Scientist: The surface this minibinder covers takes in the target's N-terminal segment, a helical face with exposed aromatic side chains, and several loops flanked by arginines. The target is a serine aminopeptidase S33 domain-containing protein from Salinicoccus, possibly just one domain of it.

The target sequence is: MKIVKPEALNYGSGPRAVMLLHSFTGTVRDMKPLAQHLEQHEYTVHVPSFEGHGMGPEALVQSSPEDWWKNVLDGYDQLKDQGHESIAVGGVSQGGVLALRAAEELDSINGIVAMSVPQGRDVGDINRRVLNYTKNFLKFTGEDDEKIMERVQYYKDNPMESLDDFRKLIDEVHGNLGDIGVPAAVKYGGKDAEAYMDSAKHIYDGISHNEKTLQSYADTGHLMTRGGDQQALFEDTRKFFDSLDWQ

The 66-residue starting binder is: GLTLRETMAQGFSDMVKIIERSKDREEAKRELAKEFPQLTDDEIDEVVDVYEEIASEDDYEPETNF

A model of the two together, with the target as the first chain:
Amino acid sequence: MKIVKPEALNYGSGPRAVMLLHSFTGTVRDMKPLAQHLEQHEYTVHVPSFEGHGMGPEALVQSSPEDWWKNVLDGYDQLKDQGHESIAVGGVSQGGVLALRAAEELDSINGIVAMSVPQGRDVGDINRRVLNYTKNFLKFTGEDDEKIMERVQYYKDNPMESLDDFRKLIDEVHGNLGDIGVPAAVKYGGKDAEAYMDSAKHIYDGISHNEKTLQSYADTGHLMTRGGDQQALFEDTRKFFDSLDWQ
Amino acid sequence: GLTLRETMAQGFSDMVKIIERSKDREEAKRELAKEFPQLTDDEIDEVVDVYEEIASEDDYEPETNF
């Protein structure tokens, strides 16, 4: 079976630039509905396609957080090269971690929306998502059940090697929240695991900038952009981006 | 373009969330057709059938995103 790498999304030509960052095991499709909503409100929207994503577990396990960060930096540079002096960033889960990192490290970020951001994870917890991804991916490709079980067991016994770097990235980002000097909207799903509410509260408390919000979405799980409250989420996110200092 | 199976493999997170959020099969099919305009009605039916088969398993874990 030939699976091609998902292409980055580039929507709109508006004067306000937003970069949207997808989840671990996800693709640009995590962000596509939100990207289309923002395009309709005169934004330029870029969604990087993270290395190793969308092409099955073998490609995923060969990628690293530094590869995904490079994809963020390339998108940031792309938007700056188009003449955008201010860039807002939104992200879900892994994408939320990278959105926080962007606000901590990049000078042209003018605000962030961080959704379903993890905190305090070990390699085993993250690898469980790799196991679930492996099973679901192979089921949907129509692979034989015996082969699926064999492949899931393989990644159980041989956890993705860069996950320790991923765990360290998550911890580092949470440790540097005080370096975020721009407005932030922190969001979590009411149907998500309690740990994500705890993480969202920790992030909200740790951000030093005065203009910050913390909001739950009662009919929404972990992939918030695809949840039951997505229309309210999209409108809230657009209103937040509208409120930022754009040059 | 992608085959049906390649489309399902690359888009399964979307497909799962669309189906789970939909009130019934007809709404799920309409929403899938919007997100995957390249799929025929028969292919949309197959997507829903595959989801229902997988979702009925005792060890089904819908949450892969992190």
């Amino acid at each position: 079976m030939k699976i091609v790498k998902p292409e980055a999304l580039n929507y709109g030509s508006g004067p306000r630039a937003v970069m949207l960052l997808h989840s671990f095991t996800g693709t640009v499709r995590d962000m596509k509905p939100l990207a289309q909503h923002l395009e309709q409100h005169e934004y330029t929207v870029h969604v990087p396609s993270f290395e190793g994503h969308g092409m099955g577990p073998e490609a995923l396990v060969q990628s690293s957080p530094e590869d995904w960060w490079k994809n963020v930096l390339d998108g940031y540079d792309q938007l700056k090269d188009q003449g955008h002096e201010s860039i807002a960033v939104g992200g879900v889960s892994q994408g939320g971690v990278l959105a926080l990192r962007a606000a901590e490290e990049l000078d042209s970020i003018n605000g962030i929306v961080a959704m379903s951001v993890p905190q305090g994870r070990d390699v085993g917890d993250i690898n469980r998502r790799v196991l679930n991804y492996t099973k679901n991916f192979l089921k949907f490709t129509g692979e034989d059940d015996e082969k699926i079980m064999e492949r899931v067991q393989y990644y159980k016994d041989n956890p993705m090697e860069s996950l320790d770097d991923f765990r360290k990235l998550i911890d580092e980002v949470h440790g540097n929240l005080g370096d975020i000097g721009v407005p932030a909207a922190v969001k979590y799903g009411g149907k998500d695991a309690e740990a994500y509410m705890d993480s969202a509260k920790h992030i909200y408390d740790g951000i030093s900038h005065n203009e910050k919000t913390l909001q739950s979405y009662a009919d929404t799980g972990h992939l918030m952009t695809r949840g039951g409250d997505q229309q309210a989420l999209f409108e809230d996110t657009r209103k937040f981006f509208d409120s930022l200092d754009w040059q | 373009g992608l085959t049906l199976r390649e489309t399902m493999a690359q888009g399964f997170s979307d497909m799962v969330k669309i189906i789970e959020r939909s009130k019934d099969r007809e709404e799920a099919k309409r929403e899938l057709a919007k997100e995957f305009p390249q799929l025929t009605d028969d292919e949309i039916d197959e997507v829903v059938d595959v989801y229902e088969e997988i979702a009925s398993e005792d060890d089904y874990e819908p949450e892969t995103n992190f």

How do they fit together?

Colleague: The binder's first helix runs across that surface, its other helices touch the edges, and its tail reaches in among the loops. Every structure and outcome here is computed, with no assay behind it. Each candidate is compared with its parent, the best design so far.

Scientist: Does changing the binder's glutamate 61 to histidine and phenylalanine 66 to tyrosine bring about stronger binding?

Colleague: No, predicted binding weakens greatly. In the parent, Glu61 touches target Asn132 and Asn136, while Phe66 nestles among target Phe24, Pro118, Ile126 and Phe166. A hydroxyl might be unwelcome in those greasy surroundings, but the candidate has no reliable pose, and neither edit can be blamed alone.

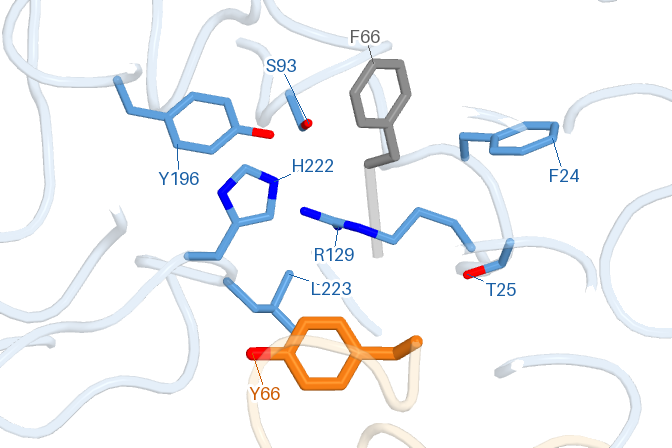
Phenylalanine 66 to tyrosine is overlaid on the parent's pose, with the old side chain gray, the new one orange, and target residues including Phe24, Ser93 and Tyr196 blue. Dashes in these pictures mark polar contacts in a single prediction; a bond that most other predictions lack is treated as absent in the text.

Scientist: Does binding survive glutamate 35 to tryptophan with isoleucine 54 to glutamate?

Colleague: No, it is predicted to weaken sharply. Binder Glu35 forms a salt bridge with target Arg226, and binder Ile54 rests against target Lys139 and Phe140. The new contacts are uncertain. Removing a charge pair could hurt, as could placing a carboxylate against an aromatic ring.

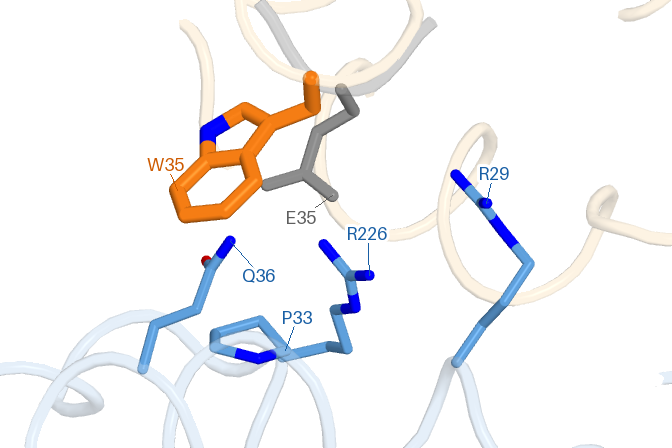
Glutamate 35 to tryptophan is overlaid on the parent's pose near target Arg29, Pro33 and Arg226.

Scientist: Quick sanity check on glutamate 6 to valine with glutamate 63 to glutamine: gain, loss, or wash?

Colleague: A predicted loss. The parent's Glu6 hydrogen-bonds to the backbone of target Lys2, and its Glu63 lies against target His222. Valine cannot make that bond, and glutamine removes a charge, but without a dependable pose the cause stays open.

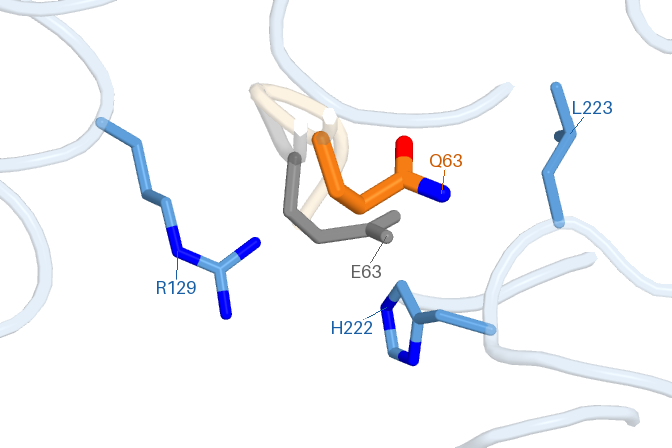
Glutamate 63 to glutamine is shown with target Arg129, His222 and Leu223.

Scientist: Can you tell me whether glutamate 6 to arginine alone damages the interface?

Colleague: Yes, binding is expected to suffer badly. Besides its hydrogen bond, binder Glu6 fits against target Lys2 and Ile3. Arginine cannot be placed reliably, but its side chain is a poor substitute for a hydrogen-bond acceptor and may be repelled by that lysine.

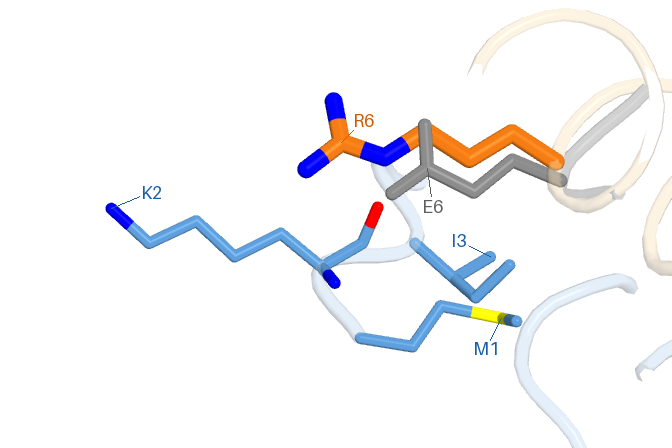
Glutamate 6 to arginine is overlaid on the parent's pose beside target Met1, Lys2 and Ile3.

Scientist: Would you expect phenylalanine 12 to methionine with asparagine 65 to serine to loosen the binder's hold?

Colleague: No, the modelled hold is about the same. Binder Met12 meets the same target residues as the ring did: Tyr133, Asn136, Phe137 and Phe140. Binder Ser65 gives up asparagine's contacts with target Ser23 and Leu223 but still hydrogen-bonds to target Arg129. Elsewhere, hydrogen bonds appear and salt bridges disappear, perhaps balancing out. The parent stays.

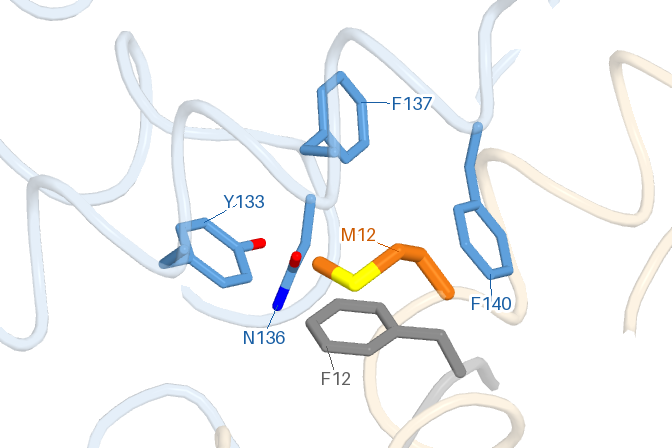
Phenylalanine 12 to methionine is shown among target Tyr133, Asn136, Phe137 and Phe140.

Scientist: Is complex formation favoured or disfavoured by glutamate 63 to arginine?

Colleague: Strongly disfavoured, in the prediction. Binder Glu63 touches target His222 and bonds through its backbone to target Asn132. No trustworthy arrangement emerges for arginine, though repulsion from nearby target Arg129 is plausible.

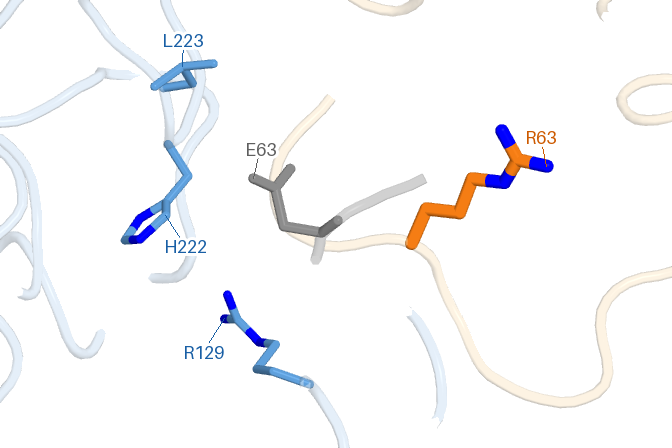
Glutamate 63 to arginine is overlaid on the parent's pose near target Arg129, His222 and Leu223.

Scientist: Does tyrosine 60 to glutamine give stronger binding than the parent's?

Colleague: No, computed binding is far weaker. Binder Tyr60 only grazes target Asn136, and the candidate's placement is uncertain, so the contacts don't explain this. The ring might help organize the binder's own tail.

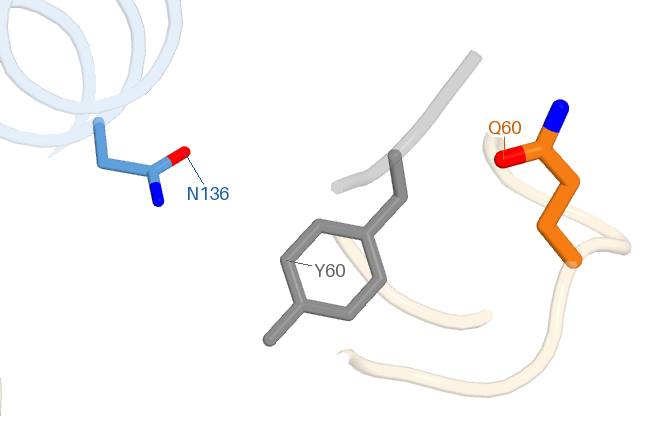
Tyrosine 60 to glutamine is overlaid on the parent's pose beside target Asn136.

Scientist: Does binding survive glutamine 10 to serine intact?

Colleague: Yes, and it is predicted to improve greatly. In the binder's first helix, Gln10 hydrogen-bonds to the backbones of target Val4 and Gly54. Serine keeps only the Val4 bond. Binder Leu2 now meets target Lys2 and Val4, and binder Asp14 gains a bond to target Thr27 while losing its bridge to target Arg226. The shorter side chain may let the helix settle better. This candidate becomes the parent.

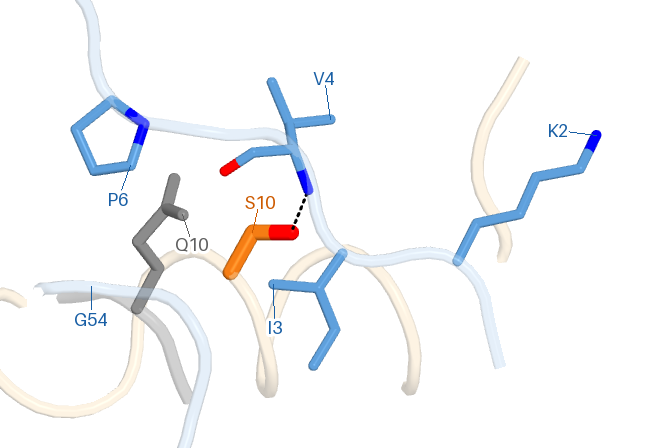
Glutamine 10 to serine is shown with target Lys2, Val4 and Gly54.

Scientist: Glutamate 35 to arginine: gain, loss, or wash?

Colleague: A large predicted loss. In this parent, Glu35 reaches from the second helix to pair with target Arg29, Lys32 and Arg226. The candidate has no convincing pose, presumably because it puts a positive charge into an already positive patch.

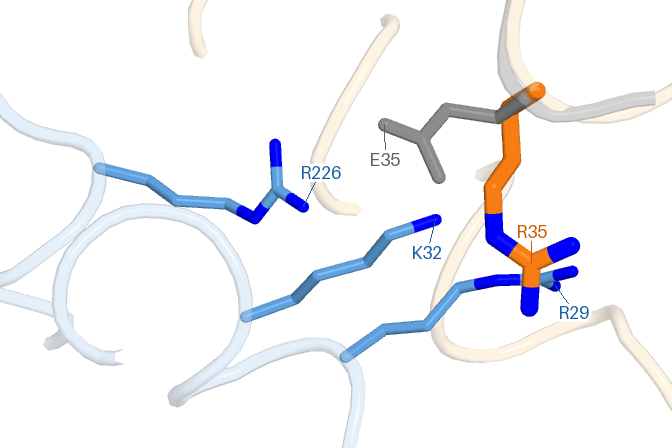
Glutamate 35 to arginine is overlaid on the parent's pose among target Arg29, Lys32 and Arg226.

Scientist: Can you tell me whether valine 50 to lysine with phenylalanine 66 to tryptophan damages the interface?

Colleague: No, predicted binding benefits. In the binder's third helix, Lys50 leans on target Phe140, as valine did. In this parent, Phe66 lies against target Phe24 and Arg129. Tryptophan also covers target Pro118, Phe166 and His222, and its backbone bonds switch from His222 to target Arg121 and Tyr196. The larger ring may fill the pocket better, but the edits' effects cannot be separated. Both carry forward.

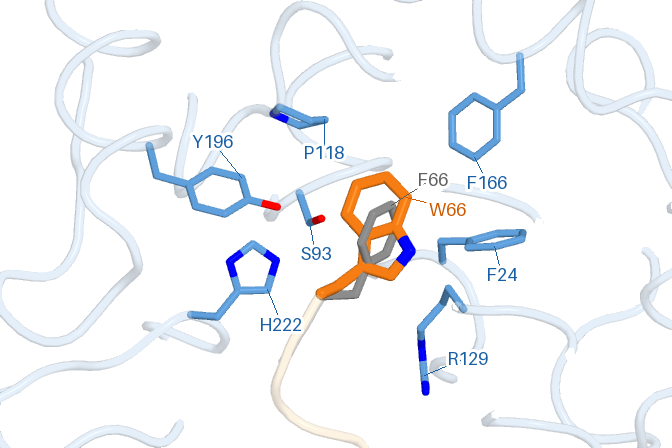
Phenylalanine 66 to tryptophan is shown among target Phe24, Pro118, Arg129, Phe166 and His222.

Scientist: Would you expect lysine 50 to methionine to loosen the hold?

Colleague: Yes, the modelled hold loosens a great deal. Both side chains touch target Phe140, so the local contacts offer little explanation. Farther away, binder Ala9 loses target Met1, and binder Glu63 replaces Tyr60 against target Asn136. Lysine's charged tip may suit a partly exposed position better.

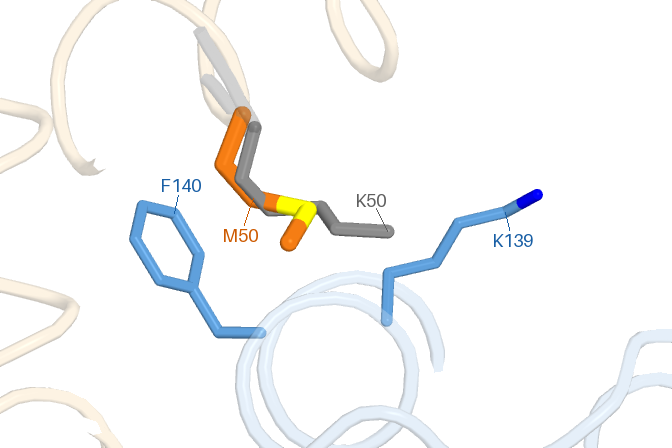
Lysine 50 to methionine is shown beside target Lys139 and Phe140.

Scientist: Is complex formation favoured or disfavoured by arginine 5 to tryptophan with glutamate 35 to aspartate?

Colleague: Disfavoured, as computed. Binder Arg5 touches target Met1 and hydrogen-bonds to the backbone of target Thr141, whereas tryptophan simply rests on Thr141. Binder Asp35 stays acidic, with its salt bridge moving from target Arg29 to Arg226. Binder Glu6 also loses its bond to target Lys2. The lost bonds may matter, though either edit could be responsible.

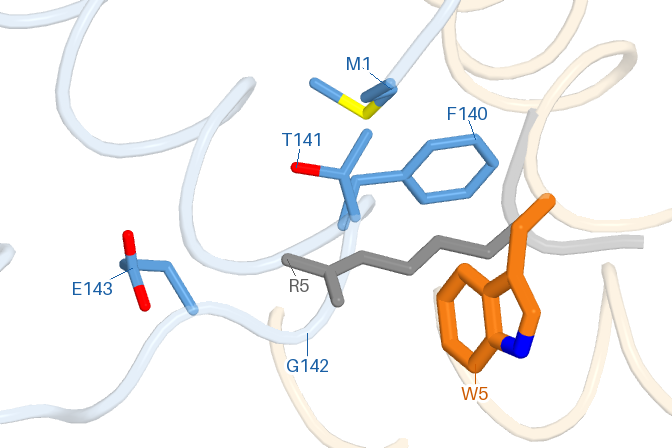
Arginine 5 to tryptophan is shown with target Met1, Phe140 and Thr141.

Scientist: Does aspartate 14 to serine with arginine 21 to serine bring about stronger binding?

Colleague: Yes, stronger binding is predicted. Both sit in the binder's first helix. Asp14 pairs with target Arg29 but lies near the like-charged target Asp30, while serine hydrogen-bonds to Arg29 without that conflict. Binder Arg21 sits against target Arg226, another like charge, and serine instead bonds to that residue's backbone. Relief of repulsion is a reasonable inference for the pair, although tail contacts shift too. Both edits join the parent.

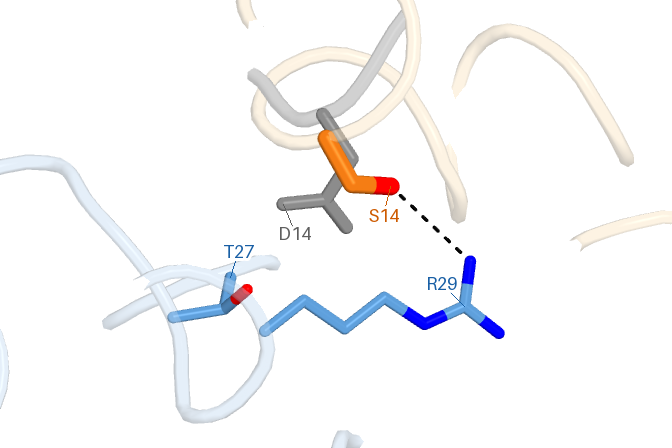
Aspartate 14 to serine is shown beside target Thr27 and Arg29.

Scientist: Does binding survive glutamate 6 to aspartate with valine 47 to phenylalanine?

Colleague: No, it weakens severely in the prediction. Binder Asp6 keeps the bond to the backbone of target Lys2 but no longer packs against it. Binder Phe47 touches target Phe140, as valine did. Despite new contacts around target Arg226, binder Leu2, Met8 and Ala9 lose target Lys2, Phe140 and Phe137, respectively. Either the shorter acid or the bulkier ring may unseat the first helix.

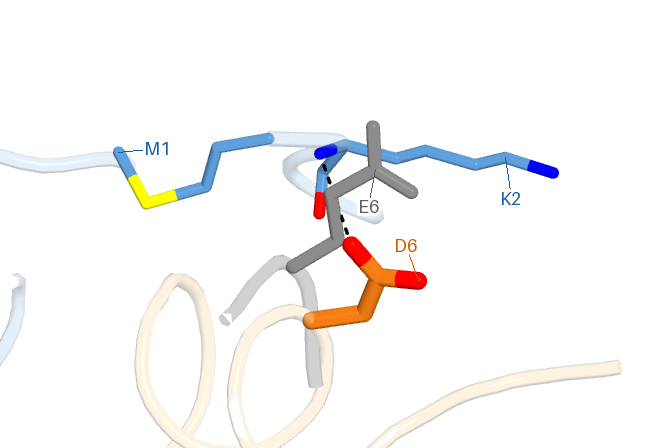
Glutamate 6 to aspartate is shown beside target Met1 and Lys2.

Scientist: And glutamate 35 to lysine: gain, loss, or wash?

Colleague: A heavy predicted loss. The parent's Glu35 forms a salt bridge with target Lys32, and the candidate cannot be positioned with confidence. As with arginine here, charge reversal probably turns attraction into repulsion.

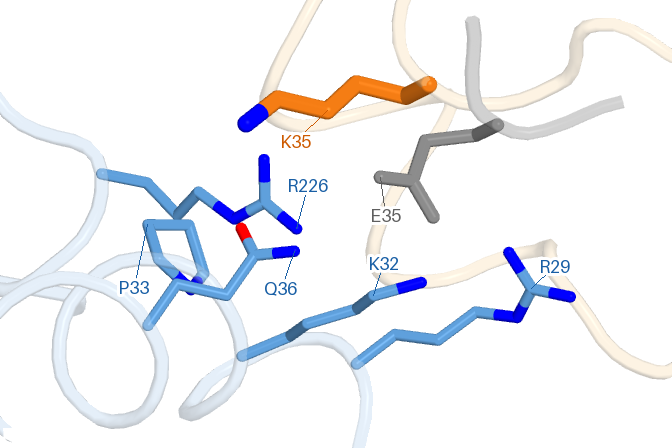
Glutamate 35 to lysine is shown near target Arg29, Lys32 and Arg226.

Scientist: Which design comes out best overall?

Colleague: The one combining glutamine 10 to serine, aspartate 14 to serine, arginine 21 to serine, valine 50 to lysine and phenylalanine 66 to tryptophan. Its interface is confidently modelled, and its predicted binding is far better than the starting binder's.

Its sequence is: GLTLRETMASGFSSMVKIIESSKDREEAKRELAKEFPQLTDDEIDEVVDKYEEIASEDDYEPETNW

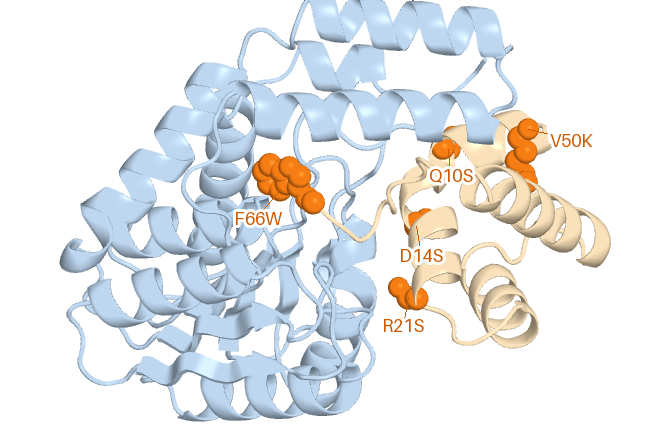
The whole final complex is shown with the target pale blue, the binder pale orange, and side chains that differ from the start as orange spheres.

Scientist: So what does this target want from a binder?

Colleague: The predictions favor nonpolar packing around target Phe137 and Phe140, supplied by binder residues including Met8, Phe12, Val16, Val47 and Ile54. Methionine appears tolerable at binder position 12, while lysine does much better than methionine at 50. The pocket lined by target Phe24, Pro118 and Phe166 takes a large aromatic at binder position 66, although tryptophan's support comes from a paired edit.

Along the binder's first helix, they favor small hydrogen-bonding side chains: serine at 10, and serines at 14 and 21 taken together. They also favor keeping binder Glu6 by the target's N-terminus, binder Glu35 by target Lys32, binder Glu63 by target Arg129, and Tyr60 in the binder's tail despite its modest contact. The clearest thing to avoid is a positive charge at binder position 6, 35 or 63, where the target already presents its own.